Target, a thioredoxin-like fold domain-containing protein from unclassified Gammaproteobacteria (possibly one domain of it): MHIRFVKKIKADGNPCRKCIEVEQRLKDAGLLSRIDQIVIADETDLQSEGMRLAREYKVETAPFFIVENDAGETMVYTIFLKFLKEVLQPELTQKHHVSS

Starting nanobody: QVQLQESGGGLVQAGGSLRLSCKASGITISDFIMTWYRQAPGKERELVALIDSGGYTFTVDSVKGRFTISRDNVQNTVYLEMNNLKPEDTAVYYCNALNFDLGLNYWGQGTQVTVSS

Structure prediction before any mutation:
């Protein structure tokens, strides 16, 4: 599994506040090491790697995560909590139903 | 004049249960990501569980299956139900309210949880 975390620098040159907070929450949850690569989407440079990825995957928001599984399938996550539950914390009860 | 007031902490035997409450005033919690953090003496603060504005929840692996975050939007209160408590859970527990769009980030004063072996 290979995880890219795409962060935005806004057109005014300031970092995206949501990107800062999402990164801090990954750190606080002990999950930042699960990110294989941080990629920058610089709105002042439309050829930056993160801006190219945003166009390729048709993502209009930041941050987002690009997840490639061991079978080479790619999933894109734009909702942080969904990424946490589906990628970083999958378990049997999460996949089927609460063990009842 | 935003306040987050935690309560429900205390001393409990290992294997016991507690329910923490975080009552909010000055904000509407359904507009926020509500998070429980904890910090043991001499350790870094760590995220324990969170619930987003849509009700989606996340709980870290070390407490998964034992701790449950929930909220009551009518009472403007967030809960952390803690079961099967262990001495490693001993910490000050903090409530946090975050709104990304408004850039708002509020903290409570914390409540002590002590789990004796």

The site was mostly helical. One target stretch was rich in charge (Arg17, Lys18, Glu21, Arg25, Asp28), while another mixed leucines with lysines (Leu81, Lys82, Leu84, Lys85). The nanobody met the first with CDR3, CDR1 and framework residues, and the second with CDR2. Numbering is sequential along each chain and follows no antibody scheme.

All structures and binding effects here were computed, and experiments might show otherwise. Each mutant was built from and compared with the incumbent, the best design up to that point.

## Mutant 1: position 58

In CDR2, p.Phe58Leu was predicted to weaken binding greatly. Phe58 had rested against target Leu31, Leu84 and Gln89, whereas the mutant could not be placed reliably. Leucine preserved hydrophobicity, so the patch probably needed the ring's size or flat shape.

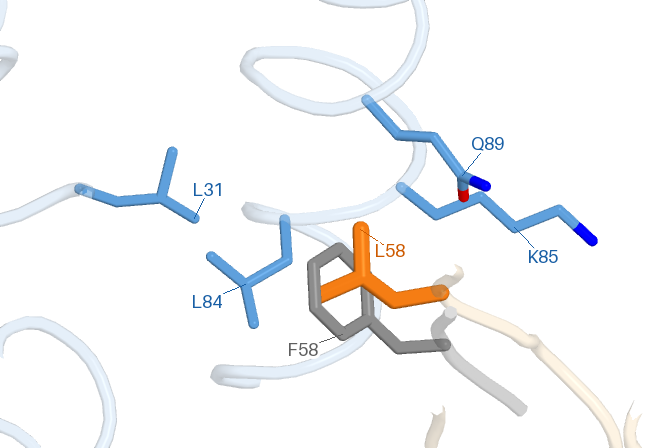
The p.Phe58Leu mutation, with the old side chain gray, the new one orange, and target Leu31, Leu84, Lys85 and Gln89 blue. The close-ups each come from a single predicted structure, whose polar contacts are dashed; some don't hold up in repeat predictions, and the text doesn't count them.

## Mutant 2: position 59

Next door, p.Thr59Val left predicted binding about the same and was not kept. Thr59's backbone had hydrogen-bonded to target Gln89, while valine held no lasting contact, suggesting that this bond contributed little.

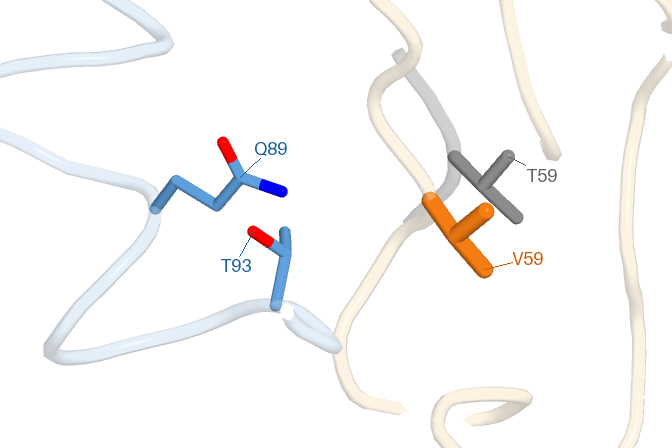
The p.Thr59Val mutation beside target Gln89 and Thr93.

## Mutant 3: position 100

The CDR3 mutation p.Phe100Tyr made no appreciable difference to predicted binding, so phenylalanine stayed. Both rings lay against target Lys18, Glu21 and Val22, and the added hydroxyl apparently found no useful partner.

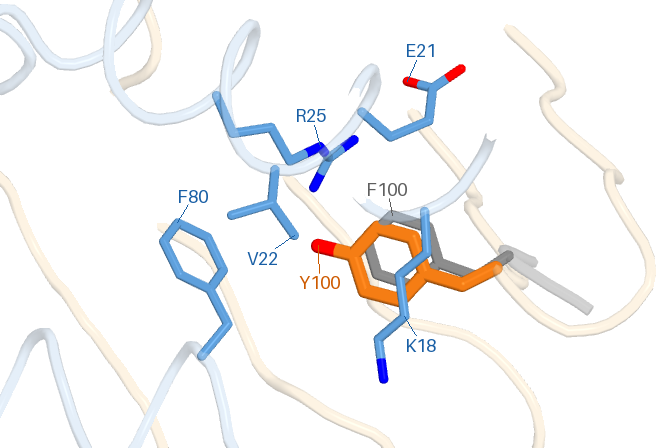
The p.Phe100Tyr mutation with target Lys18, Glu21, Val22, Arg25 and Phe80.

## Mutant 4: position 52

With p.Asp52Phe in CDR2, binding was predicted to weaken sharply. Asp52 had packed against target Leu81, but the mutant had no dependable binding geometry. Although a neighbouring leucine might seem to invite a hydrophobic partner, the position may have needed a small or polar side chain.

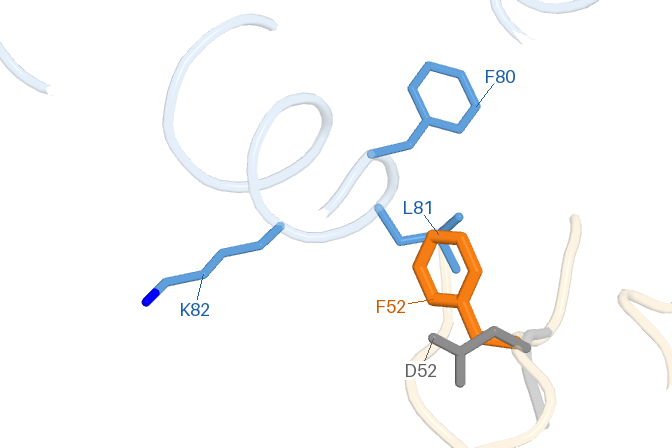
The p.Asp52Phe mutant overlaid on the earlier pose, near target Phe80, Leu81 and Lys82.

## Mutant 5: position 56

Also in CDR2, p.Tyr56Leu was predicted to strengthen binding, and this mutant became the incumbent. Tyrosine had contacted target Leu81 and Lys85; leucine kept both and added Lys82. Lysines have long hydrocarbon stems beneath their charges, and a branched aliphatic side chain plausibly fitted among them better than a rigid ring.

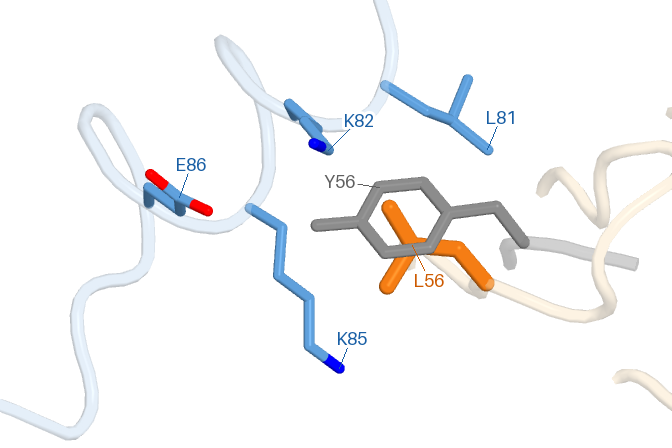
The p.Tyr56Leu mutation among target Leu81, Lys82, Lys85 and Glu86.

## Mutant 6: position 105

After p.Asn105Ser in CDR3, predicted binding was essentially unchanged, and the incumbent stood. Asparagine had only grazed target Glu21 and Arg25, so the shorter serine, with no persistent contact, probably had little to lose.

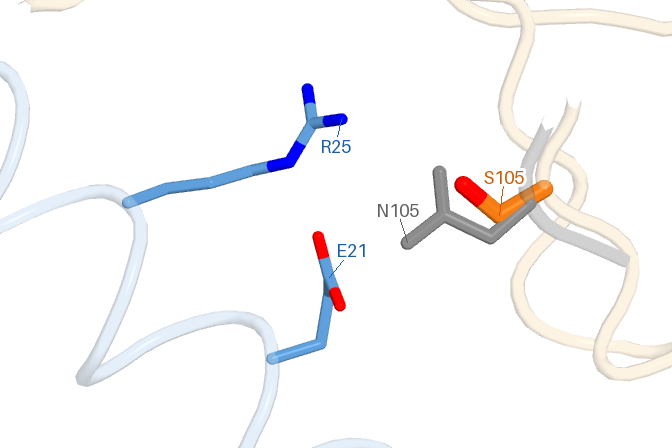
The p.Asn105Ser mutation near target Glu21 and Arg25.

## Mutant 7: positions 52, 58, 59 and 96

Together, p.Asp52Ile, p.Phe58Ser and p.Thr59Ser in CDR2 and p.Asn96Asp in CDR3 were predicted to weaken binding. The nanobody adopted a different pose. Its residue 52 moved from target Leu81 to Glu21 and Gln24, residue 58 left its hydrophobic patch and just brushed target Ile20, and residue 59 lost its bond to target Gln89. Residue 96 exchanged a hydrogen bond to target Arg25 for a salt bridge with Arg17. The new contacts apparently did not replace the old, although no single mutation could be blamed.

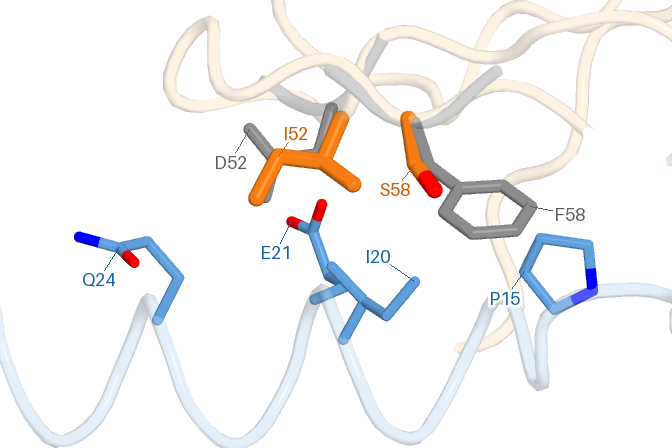
The p.Phe58Ser and p.Asp52Ile mutations, with the old binder overlaid on the new pose, near target Pro15, Ile20, Glu21 and Gln24.

## Mutant 8: position 102

The CDR3 mutation p.Leu102Thr was predicted to strengthen binding and was carried forward. Leucine had made no stable target contact, and threonine only skimmed target Arg17, while binder Thr35 lost its hydrogen bond to target Arg25. These contacts did not explain the gain.

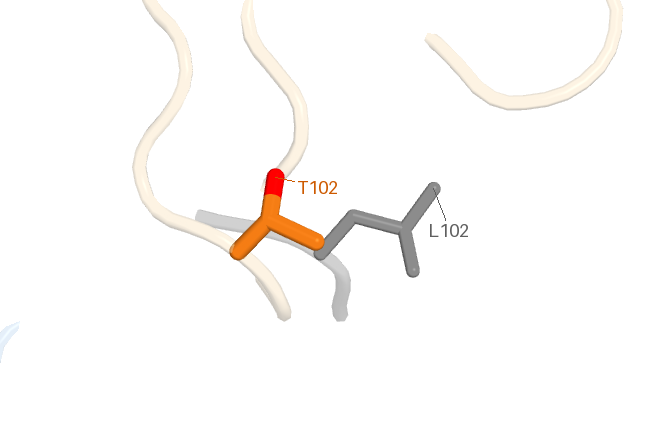
The p.Leu102Thr mutation, with no target residue close enough to draw.

## Mutant 9: position 56

Back in CDR2, p.Leu56Ala was predicted to weaken binding. Leucine had spanned target Leu81, Lys82 and Lys85, but alanine reached only Leu81. A methyl group was probably too short to cover this surface.

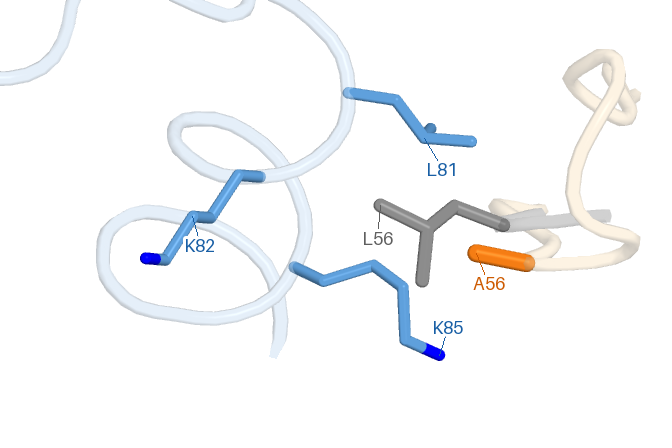
The p.Leu56Ala mutation with target Leu81, Lys82 and Lys85.

## Mutant 10: position 100

Tried on the newer incumbent, p.Phe100Tyr again left predicted binding about level and was not adopted. Either ring contacted target Lys18, Glu21 and Val22. Binder Leu56 lost its contact with target Lys82 at no evident cost, suggesting that this contact alone did not account for leucine's advantage.

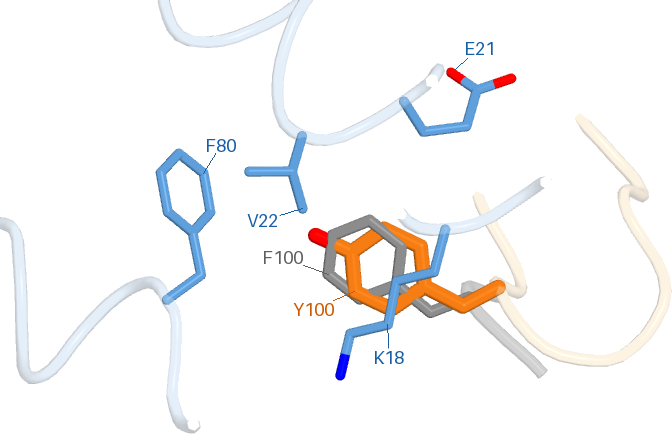
The p.Phe100Tyr mutation beside target Lys18, Glu21, Val22 and Phe80.

## Mutant 11: position 56

The reversion p.Leu56Tyr was predicted to weaken binding substantially. Tyrosine retained target Leu81 and Lys82 but lost Lys85, and the backbone hydrogen bond from binder Thr57 to that lysine also disappeared. The ring may have disturbed how CDR2 sat. With alanine also disfavored, the position seemed to suit an intermediate size.

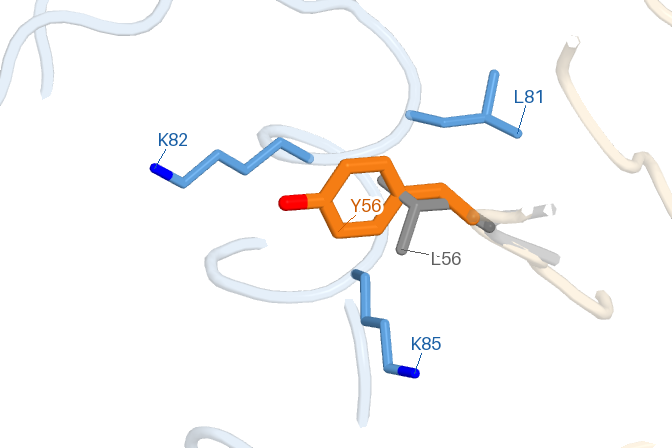
The p.Leu56Tyr mutation near target Leu81, Lys82 and Lys85.

## Mutant 12: position 100

For p.Phe100Val in CDR3, the prediction was weaker binding. Where phenylalanine had covered target Lys18, Glu21 and Val22, valine scarcely reached Lys18. It likely lacked the length to lie along the helix.

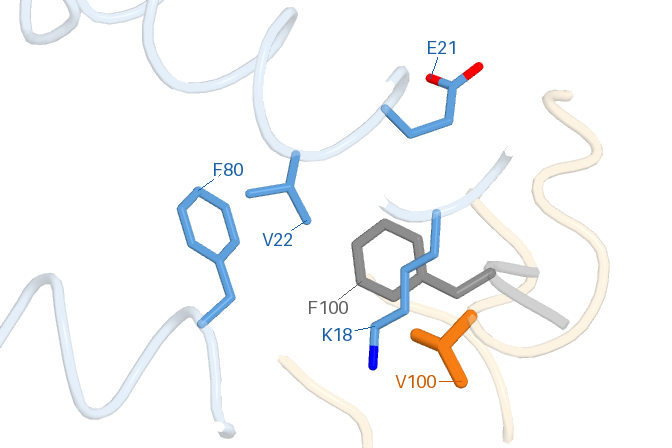
The p.Phe100Val mutation with target Lys18, Glu21, Val22 and Phe80.

## Mutant 13: position 52

In CDR2, p.Asp52Leu was predicted to weaken binding severely. Aspartate had sat against target Leu81, and once again no trustworthy pose emerged for its replacement. Leucine is much closer to aspartate in size than phenylalanine is, so lost polarity or charge seemed a likelier common cause than bulk alone.

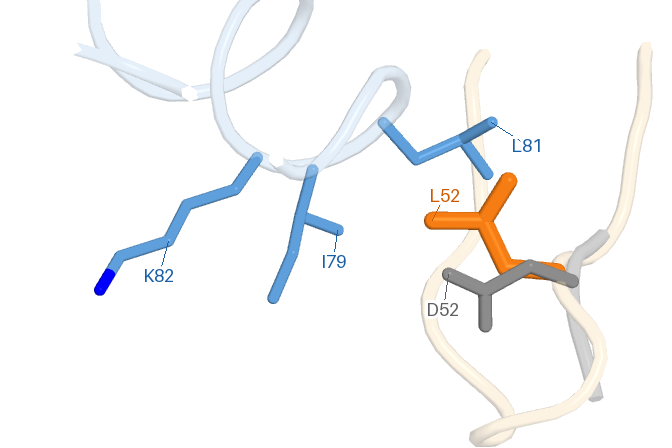
The p.Asp52Leu mutant overlaid on the earlier pose, beside target Ile79, Leu81 and Lys82.

## Mutant 14: positions 33, 50, 57 and 100

Combining p.Ile33Leu in CDR1, p.Leu50Val and p.Thr57Ser in CDR2, and p.Phe100Leu in CDR3 was predicted to strengthen binding. All four passed into the incumbent. Leu33 lightly touched target Arg25 and Leu81, where isoleucine had held no regular contact, and Val50 maintained the packing against Leu81. Ser57 gave up the backbone bond to target Lys85 for glancing contacts with Leu81 and Lys85. Leu100 kept target Lys18 but lost Glu21 and Val22. The contacts offered no clear reason for the improvement, and no mutation could be credited separately.

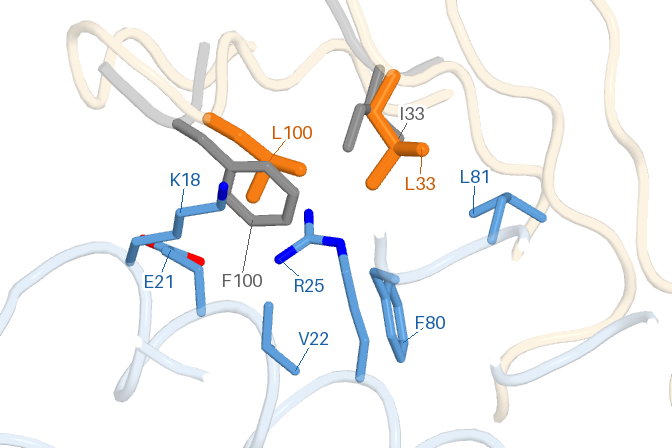
The p.Phe100Leu and p.Ile33Leu mutations with target Lys18, Glu21, Val22, Arg25, Phe80 and Leu81.

## Mutant 15: positions 57, 96, 98 and 105

With p.Ser57Gly in CDR2 and p.Asn96Gln, p.Leu98His and p.Asn105Val in CDR3, binding was predicted to weaken greatly. Yet Gly57 restored the backbone bond to target Lys85, Gln96 kept the bond to target Arg25, and His98 added hydrogen bonds to target Glu21 and Arg25 while preserving leucine's packing on both. Val105 lost the faint contacts with that pair. Target Arg25 also gained packing from binder Leu33 and lost it from Leu47.

The contacts did not account for the decline. One possibility was that the new hydrogen bonds failed to repay the cost of stripping water from polar groups.

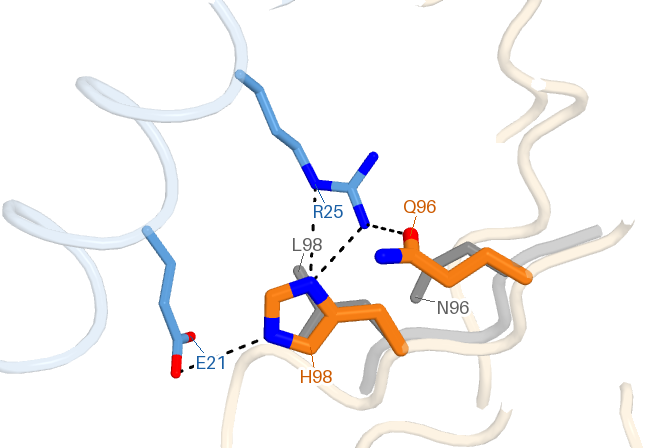
The p.Leu98His and p.Asn96Gln mutations beside target Glu21 and Arg25.

## Mutant 16: positions 58, 101, 102 and 105

The set of p.Phe58Asn in CDR2 and p.Asp101Thr, p.Thr102Ile and p.Asn105Leu in CDR3 was predicted to weaken binding sharply, leaving the pose uncertain. In the incumbent, Phe58 had covered target Leu31, Leu84 and Gln89, Asp101's backbone had bonded to target Arg17, and Thr102 and Asn105 had made only marginal contacts. Removing the ring was a plausible cause, given the earlier p.Phe58Leu result, but the other mutations could have contributed.

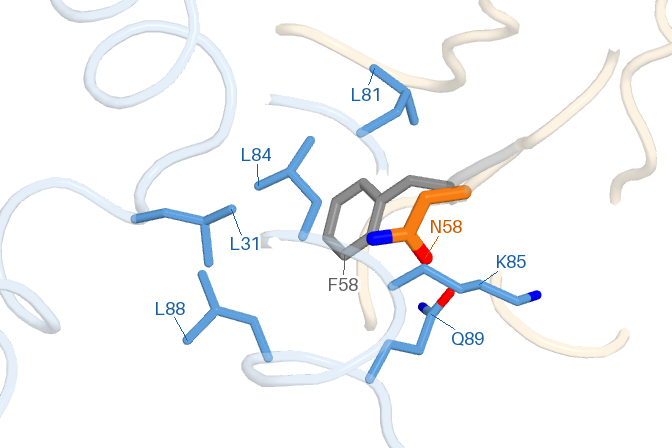
The p.Phe58Asn mutation, with the mutant overlaid on the earlier pose, among target Leu31, Leu81, Leu84, Lys85, Leu88 and Gln89.

## Mutant 17: position 102

In CDR3, p.Thr102Arg was predicted to weaken binding. Arginine lost threonine's light touch on target Arg17. Elsewhere, binder Thr35 regained its bond to target Arg25, Leu100 reached target Glu21, and Asp101 formed a salt bridge with target Lys18. Binder Leu47 and Val50, however, lost their packing on target Arg25 and Leu81, respectively. Those losses, or repulsion near target Arg17, may have outweighed the gains.

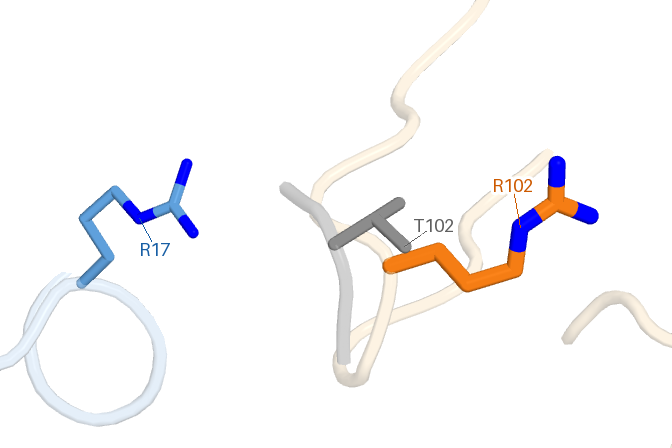
The p.Thr102Arg mutation near target Arg17.

## The resulting design

Mutant 14 was the best overall: QVQLQESGGGLVQAGGSLRLSCKASGITISDFLMTWYRQAPGKERELVAVIDSGGLSFTVDSVKGRFTISRDNVQNTVYLEMNNLKPEDTAVYYCNALNLDTGLNYWGQGTQVTVSS

It carried p.Ile33Leu, p.Leu50Val, p.Tyr56Leu, p.Thr57Ser, p.Phe100Leu and p.Leu102Thr. Together these were predicted to strengthen binding greatly over the starting nanobody, and the interface was modelled with confidence.

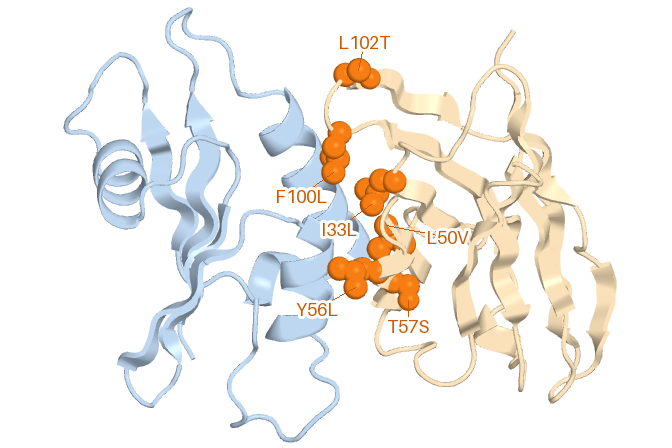
The whole final complex, with the target pale blue, the binder pale orange and side chains that differ from the start as orange spheres.

## What the predictions favored

Around the target's leucines, the predictions favored an aromatic binder Phe58 against target Leu31 and Leu84, and a medium-sized aliphatic Leu56 against target Leu81 and its neighbouring lysines. They also favored keeping the small, charged Asp52, despite its hydrophobic neighbour.

Along the charged helix, binder position 100 accepted phenylalanine or tyrosine, and leucine as part of a combination, while position 102 did better with threonine than with leucine or arginine. The best design also retained hydrogen bonds from binder Tyr37 and the Leu47 backbone to target Asp28, from Asn96 to target Arg25, and from the Asp101 backbone to target Arg17, with Leu98 packed against target Glu21 and Arg25. None of those five binder positions was tested alone.

The predictions argued against removing the ring at binder position 58, placing hydrophobic residues at 52, using alanine or tyrosine at 56, or shortening 100 to valine. Extra hydrogen bonds and salt bridges were not in themselves a sign of stronger predicted binding.